# Reshaping a nanobody against a bacterial PKD domain

The target was a bacterial PKD domain-containing protein, or possibly one domain of it. The site was a stretch of β-strands and adjoining loops, with hydrophobic side chains and prolines set among charged residues.

Target sequence: MPGKVEILAIPRKGMGPMDVQFEAIVTELQGTIRFRWHFGDGEESCDKVPPPHLYQAGQYSVVLEAVDVSGRRYTASIGIDAASPG

Starting nanobody: EVQLVESGGGLVRAGGSLRLSCAASLRTSPFSNLLFGWFRQDPGKEREFVAAIAYNGDDTSYPDSVKGRFTISKDNARNAVYLQMNNLKPEDTAVYYCAVIGYDRERGRRLRYWGQGTQVTVSS

Folding the sequences together gives this model.
């Protein structure tokens, strides 16, 4: 089975400001994995399980990169929609 | 402290349906960012993510392997979580665990609580 990464993100939609929990879900990756999150608001993290991320109202594209011990790269992305209060 | 009790497992033929329930006992706590989840596990393997739903709001997340077949739902007034499983396949056979996942900002760590599990067996 080929390796991959997926993003668990909850919530993905809600009213801003919105705290989103992220976790990297890895499948069939070798050894120690290095992670990099791009949260879409200019912030980044290298944690596998970063702290919850607070988003102001807006729409964001989150990118997760993972690199295994062989140097193979895996990516995943997900959208976050923090609506403005009405 | 958190206590979780799963129910609704059993034996079903391929193509069939089951509905799992989870009763959660949540003590008063300043937990933020709580989620309810379902995971499953074959003997000798790590637990596999199946479904999650935000405690506040209705947002859900599923892996590709169950998307379109499984639906998580909740009733916060009863602290209950449900998993509707449709079009079951033999590869869905596993022990299914209810989970509560939160974040402790003071200690900088994720908290995970598990139930005892309920067996689901799908025969071909």
């Amino acid at each position: 089975m080929p390796g991959k990464v997926e993003i668990l993100a909850i919530p993905r939609k809600g009213m801003g400001p919105m705290d989103v929990q992220f976790e990297a879900i890895v499948t069939e990756l070798q050894g120690t994995i290095r992670f990099r999150w791009h949260f879409g608001d200019g912030e980044e993290s290298c944690d596998k399980v970063p702290p919850p991320h607070l988003y102001q109202a807006g729409q964001y594209s989150v990118v997760l990169e993972a690199v295994d011990v062989s140097g193979r790269r895996y990516t995943a992305s997900i959208g976050i929609d923090a609506a403005s209060p009405g | 402290e958190v206590q979780l009790v799963e129910s609704g497992g059993g034996l079903v033929r391929a193509g069939g349906s089951l509905r799992l329930s989870c009763a959660a006992s949540l003590r008063t706590s300043p937990f933020s960012n709580l989620l309810f989840g379902w995971f499953r596990q074959d003997p000798g393997k790590e637990r596999e993510f199946v479904a999650a739903i935000a405690y506040n709001g209705d947002d859900t997340s599923y892996p590709d392997s169950v998307k379109g077949r499984f639906t998580i739902s909740k009733d916060n007034a009863r602290n209950a979580v449900y998993l509707q499983m449709n079009n079951l396949k033999p590869e869905d056979t596993a022990v299914y665990y209810c989970a509560v996942i939160g974040y402790d900002r003071e200690r900088g760590r994720r908290l995970r609580y598990w139930g005892q599990g309920t067996q689901v067996t799908v025969s071909s």

Numbering is sequential along each chain, without an antibody scheme. All structures and binding effects here were computed, and none was measured.

At the start, the binder's CDR1 lay against target D19 and Q21, CDR2 against I10, P11 and R12, and CDR3 against D19, V49, P51 and P52. In the framework, F49 rested on target L8 and D64 paired with K4. Each round began from the best design so far.

## Round 1: R105H, R110K, R112L

Bearing R105H, R110K and R112L, the binder was predicted to bind less strongly. These CDR3 arginines had made a salt bridge to target D19, packed against V49 and grazed E23, respectively. The variant had no reliable pose, and no single swap could be blamed.

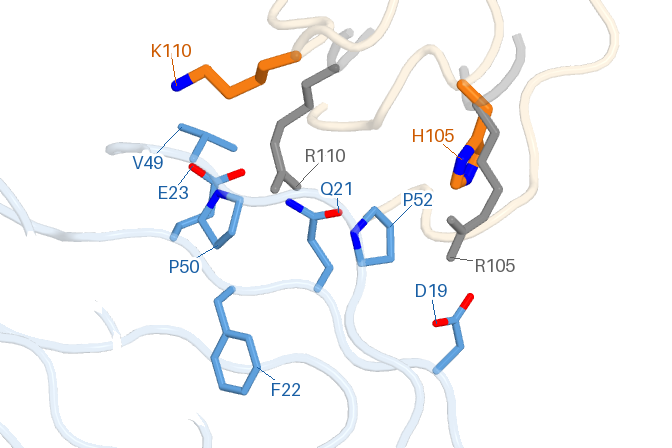
R105H and R110K near target D19, V49 and P52, with old side chains gray, new ones orange and target residues blue. Throughout, dashed lines are the polar contacts of just the one model drawn; a bond that most other predictions lack is treated as absent in the text.

## Round 2: L35F

L35F tightened the binder's predicted hold on the target and was carried forward. In CDR1, leucine had touched only target Q21, whereas phenylalanine also reached I10. Binder A54 took over from S61 against I10 too. The larger ring probably covered that hydrophobic strand residue better.

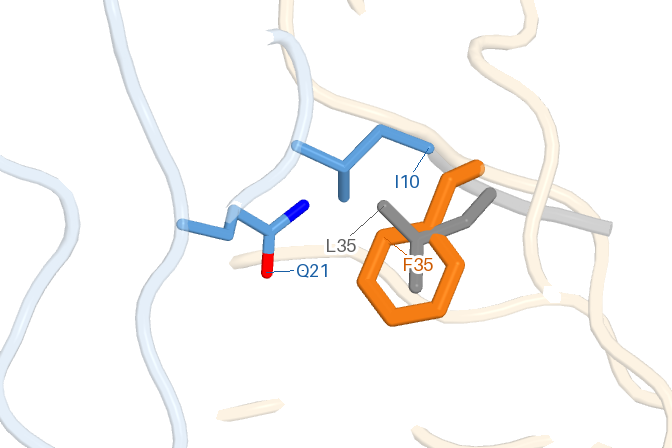
L35F beside target I10 and Q21.

## Round 3: F35L, S61K, Y103F

Together, F35L, S61K and Y103F greatly weakened predicted binding. They removed the ring on target I10, put a charge in CDR2 near L8 and A9, and took the hydroxyl off the tyrosine on P51 and P52. No dependable pose emerged. Undoing the previous gain probably contributed.

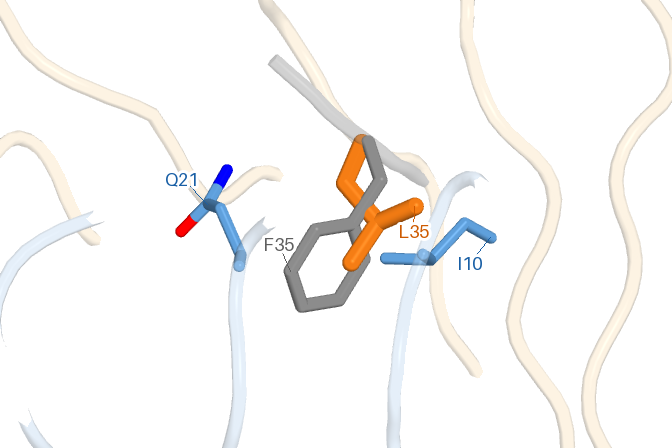
F35L with target I10 and Q21, the variant laid onto the earlier pose.

## Round 4: R105L

R105L deserved a look because it sharply impaired predicted binding. The arginine had paired with target D19 and hydrogen-bonded to the P52 backbone. Leucine can do neither, and the complex could no longer be placed with confidence. In this design, those polar links apparently anchored CDR3.

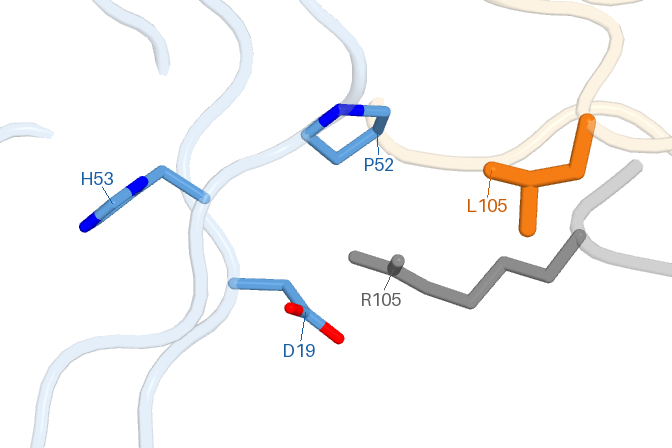
R105L near target D19, P52 and H53.

## Round 5: D59T, R105S, R110A

With D59T, R105S and R110A engineered in, the binder was expected to be a much looser partner. The swaps removed salt bridges to target R12 and D19, along with the side chain reaching Q21 and V49. Stripping both CDR2 and CDR3 left no trustworthy pose.

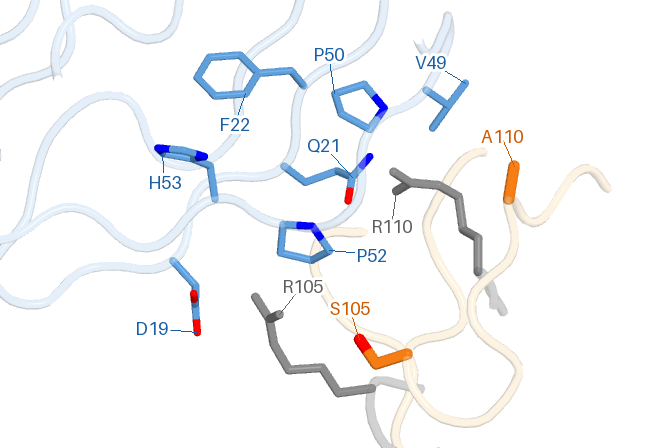
R105S and R110A near target D19, Q21, V49 and P52.

## Round 6: G102N, R105Y, R110Q

For G102N, R105Y and R110Q, the computed verdict was worse. Binder Y105 lay on target P52 but lacked the D19 salt bridge, Q110 hydrogen-bonded to E23 instead of Q21, and N102 only skimmed Q21. The CDR3 backbone gained hydrogen bonds to Q21 while binder N33 and F35 let go of it, seemingly a poor trade.

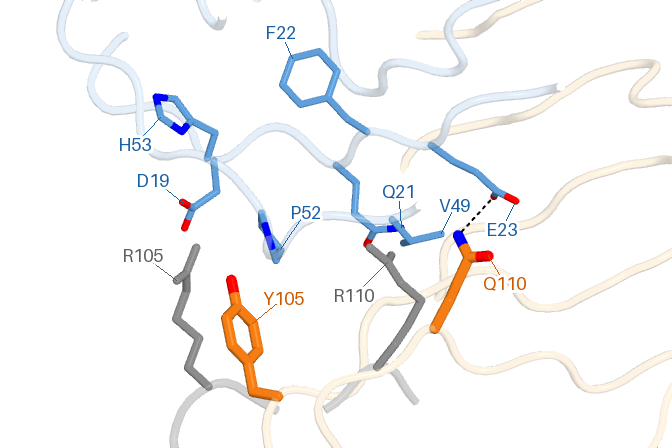
R105Y and R110Q near target D19, Q21, E23, V49 and P52.

## Round 7: N33V

Carrying N33V, the binder was predicted to bind less strongly. This CDR1 asparagine had rested on target D19 and made a backbone hydrogen bond to Q21. Valine kept no lasting contact, although binder L34 now met Q21. The lost backbone bond suggested that the loop had moved.

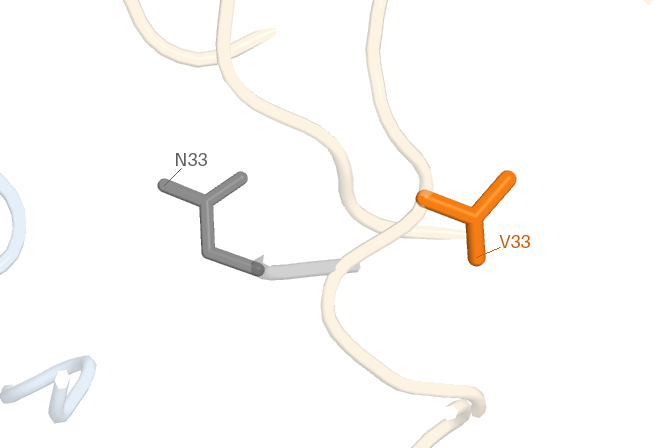
N33V, with the old binder laid onto the new pose and no target residue close enough to draw.

## Round 8: D59R, G102N, Y103V

D59R, G102N and Y103V left the modelled grip far looser than that of the best design so far. Binder D59 had paired with target R12, so arginine there risked repulsion. Valine also removed the ring on P51 and P52, while position 102 had hardly met Q21. Without a credible pose, these explanations remained guesses.

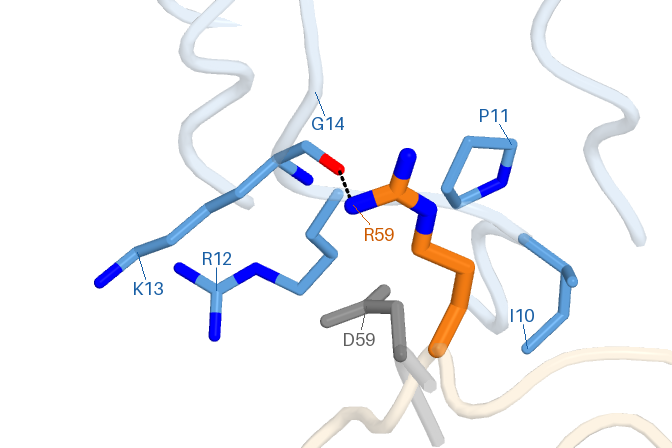
D59R near target P11, R12 and K13.

## Round 9: R105Q

R105Q greatly weakened predicted binding, and no pose was convincing. Glutamine can donate hydrogen bonds, but it is shorter than arginine and uncharged. Polarity alone apparently could not replace the links to target D19 and the P52 backbone in this setting.

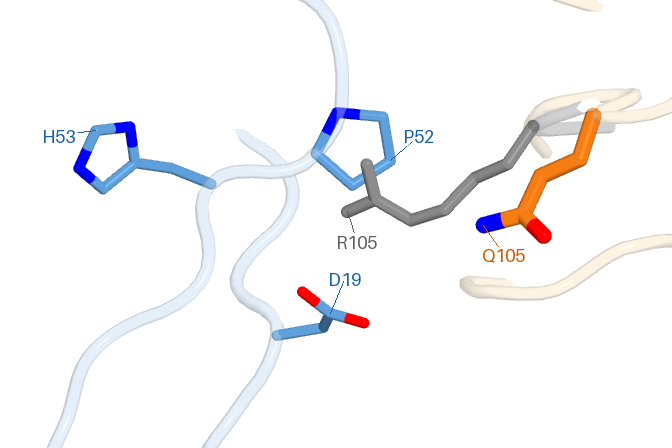
R105Q near target D19, P52 and H53.

## Round 10: F35N, I53F, R105D

F35N, I53F and R105D were instructive, as they impaired predicted binding. Binder N35 kept target I10 but lost Q21, and F53 in CDR2 lost even the isoleucine's faint touch on I10. D105 gave up the D19 salt bridge and only brushed P52. The pose shifted, and binder N33 released D19 and Q21.

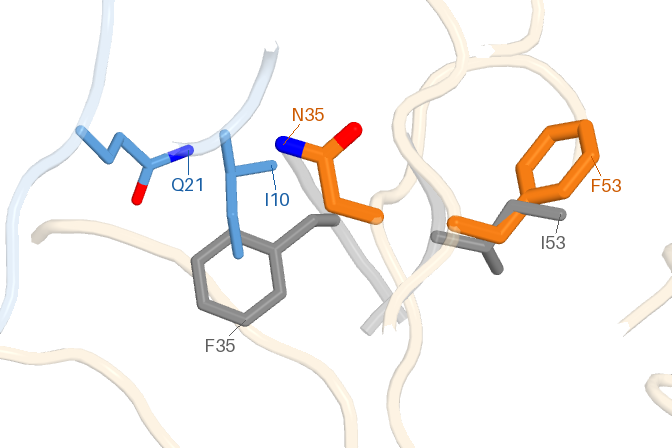
F35N and I53F with target I10 and Q21.

## Round 11: Y103Q

Once Y103Q was introduced, the binder became a far looser partner in the prediction. The CDR3 tyrosine had lain against target P51 and P52, and glutamine gave no reliable pose. Aromatic faces stack well on proline rings, which a flexible amide probably could not imitate.

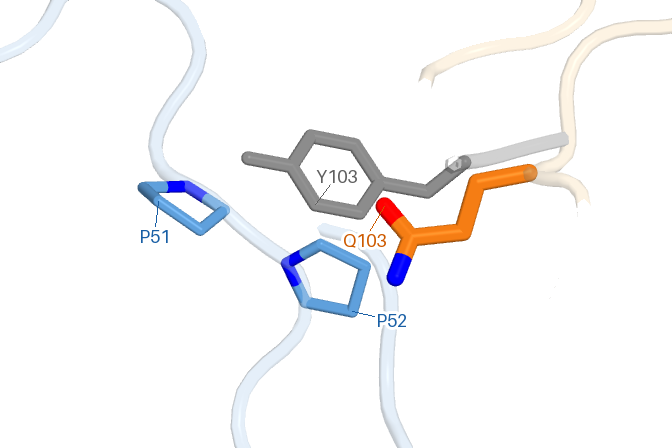
Y103Q with target P51 and P52, the variant laid onto the earlier pose.

## Round 12: T60L

For T60L, the prediction came out worse. This CDR2 position bonded to target R12 through its backbone, and leucine preserved that bond. Binder A54, however, lost contact with I10, so the bulkier side chain may have nudged the loop.

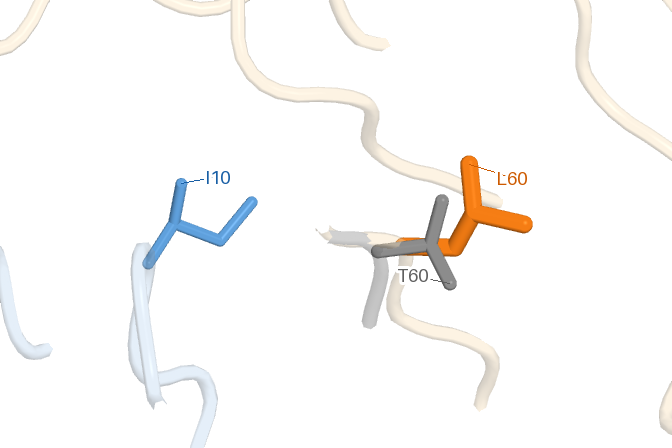
T60L near target I10.

## Round 13: L34F

Bearing L34F, the binder was predicted to bind more strongly, and the swap was kept. Both residues only grazed target Q21. Elsewhere, binder R105 gained packing on P52, while N33 lost packing on D19 and R110 lost a hydrogen bond to the P50 backbone. These changes did not explain the gain, though the ring may have reshaped CDR1.

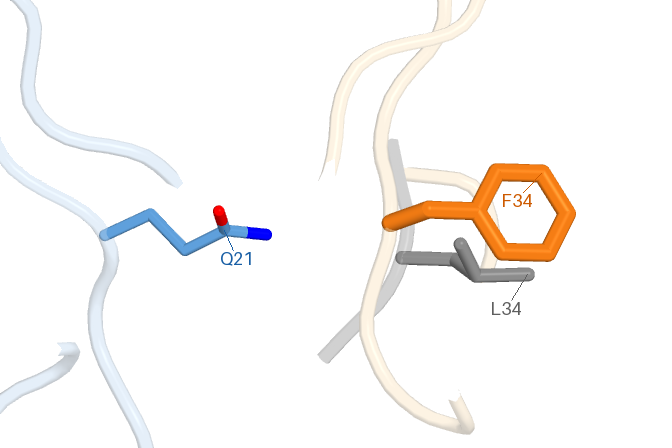
L34F near target Q21.

## Round 14: F31G, N33V, R105L

F31G, N33V and R105L tightened the predicted hold, and all three were carried forward. Binder V33 traded the asparagine's hydrogen bonds for packing on target D19, Q21 and P52. L105 gave up the salt bridge but stayed on P52, and position 31 remained off the interface. Binder R110 exchanged hydrogen bonds to Q21 and the F22 backbone for one to the V49 backbone.

N33V and R105L had each lost alone. Together they may have formed a hydrophobic cluster with binder Y103 around target P52, although F31G or the newly inherited F34 could also have made the difference.

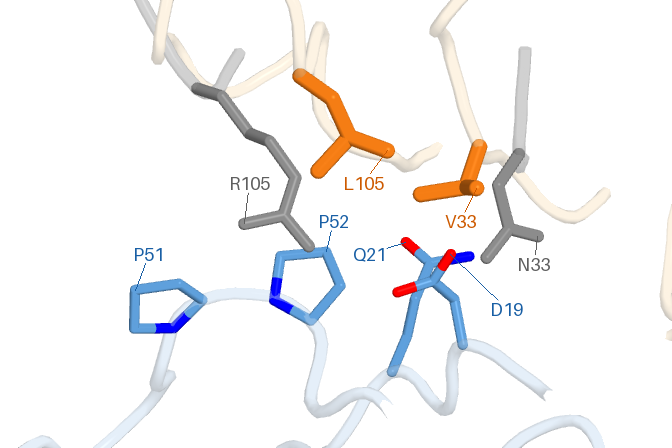
N33V and R105L with target D19, Q21, P51 and P52.

## Round 15: T28I

T28I greatly weakened predicted binding. Neither residue at this CDR1 position held a steady target contact, yet the interface rearranged. Binder V33 and F35 left target Q21, A54 left I10, and new packing appeared on E23 and L8. The effect seemed indirect, and its cause was unclear.

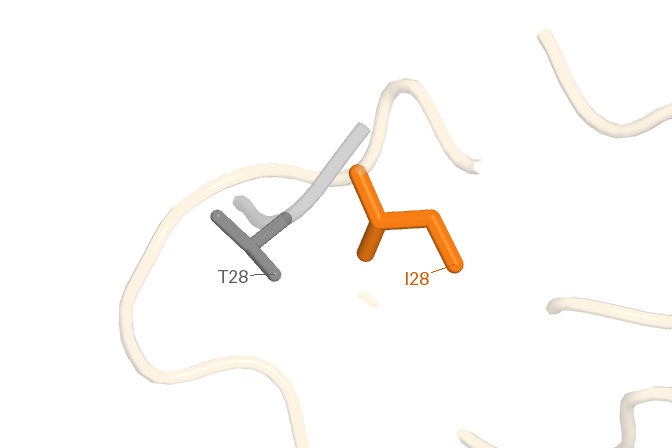
T28I, with the old binder laid onto the new pose and no target residue close enough to draw.

## Round 16: F35W, D59Q, I101E

F35W, D59Q and I101E merited attention because they severely impaired predicted binding. Binder W35 kept target I10 and Q21 but lost L8, which phenylalanine had by then reached. Q59 gained K13 contacts but forfeited the R12 salt bridge, and E101 in CDR3 only brushed Q21. The cluster also frayed, with binder V33 leaving P52 and Y103 leaving P51.

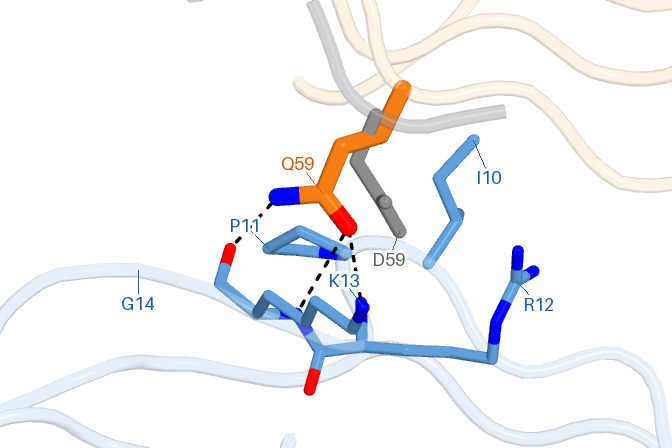
D59Q near target P11, R12 and K13.

## Round 17: V33L, Y103W, L105V

With V33L, Y103W and L105V built in, the binder was expected to be a much looser partner. Binder L33 kept the valine's contacts and W103 spread onto target Q21 and V49, but V105 scarcely reached P52. The pose shifted and binder D59 lost its R12 salt bridge. Resizing the cluster may have pulled the binder out of register.

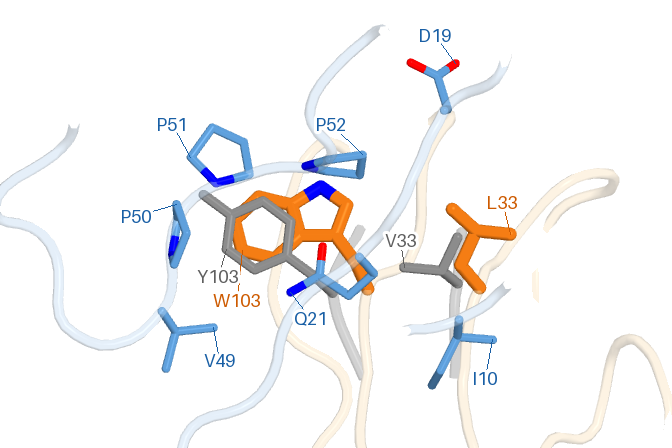
V33L and Y103W near target D19, Q21, P51 and P52, with the old binder laid onto the new pose.

## Round 18: T28I, E106L, L111Y

For T28I, E106L and L111Y, the computed verdict was better, and all three were kept. None of these positions, one in CDR1 and two in CDR3, touched the target steadily before or after, so contacts offered no explanation. Since T28I alone had done badly, the gain presumably depended on one or both CDR3 swaps.

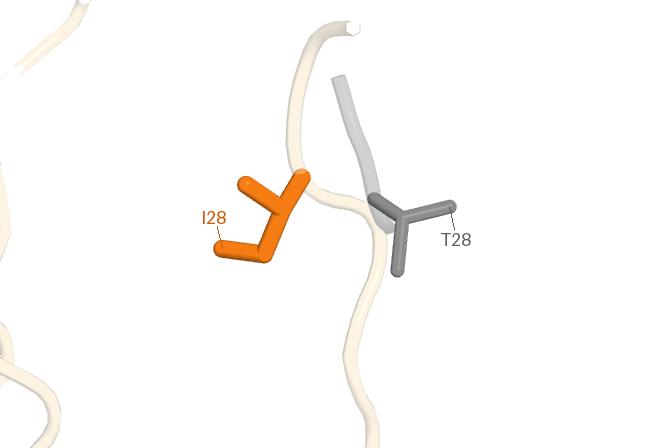
T28I, with no target residue close enough to draw.

## Round 19: G102P

Carrying G102P, the binder was predicted to bind far less strongly. Glycine had just grazed target Q21, and proline made no lasting contact. Binder R110 gained a salt bridge to E23 but lost its bond to the V49 backbone, and L105 came off P52. Proline's restricted backbone probably distorted CDR3.

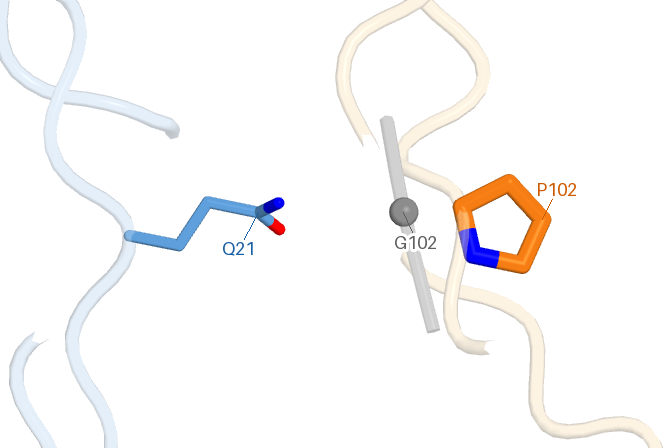
G102P near target Q21.

## The best design and what the target wants

The best design came from round 18 and carried T28I, F31G, N33V, L34F, L35F, R105L, E106L and L111Y. Its modelled interface was confident, and its predicted binding was far better than at the start.

Final nanobody: EVQLVESGGGLVRAGGSLRLSCAASLRISPGSVFFFGWFRQDPGKEREFVAAIAYNGDDTSYPDSVKGRFTISKDNARNAVYLQMNNLKPEDTAVYYCAVIGYDLLRGRRYRYWGQGTQVTVSS

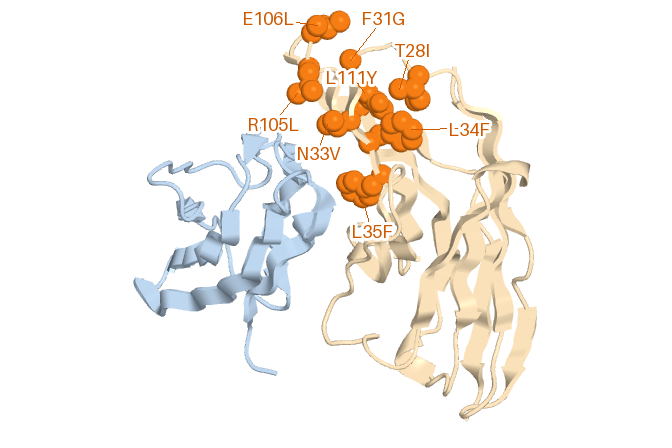
The whole final complex, with the target pale blue, the binder pale orange and side chains that differ from the start as orange spheres.

The predictions favored nonpolar cover for two patches. On the strands, binder F35 spanned target L8, I10 and Q21, supported by F49 on L8 and I25 and by A54 on I10. At the prolines, binder Y103 lay on P51 and P52, with V33 and L105 also meeting P52. Phenylalanine at 35 and tyrosine at 103 had the clearest support from single swaps.

Polar links surrounded these patches. The favored design paired binder D59 with target R12, D64 with K4 and R112 with E23, although D64 also sat near the like charge of E6. Binder R110 held V49, and the T60 backbone bonded to R12. Positions 59, 110 and 112 changed only alongside others, and 64 never changed, so their individual worth remained uncertain.

The predictions disfavored glutamine at 103, proline at 102, leucine at 60 and replacing R105 on its own. They favored either N33 with R105 or, with F34 and G31 present, V33 with L105. Positions with little or no target contact also moved predicted binding in both directions, so each swap is best judged together with the loops around it.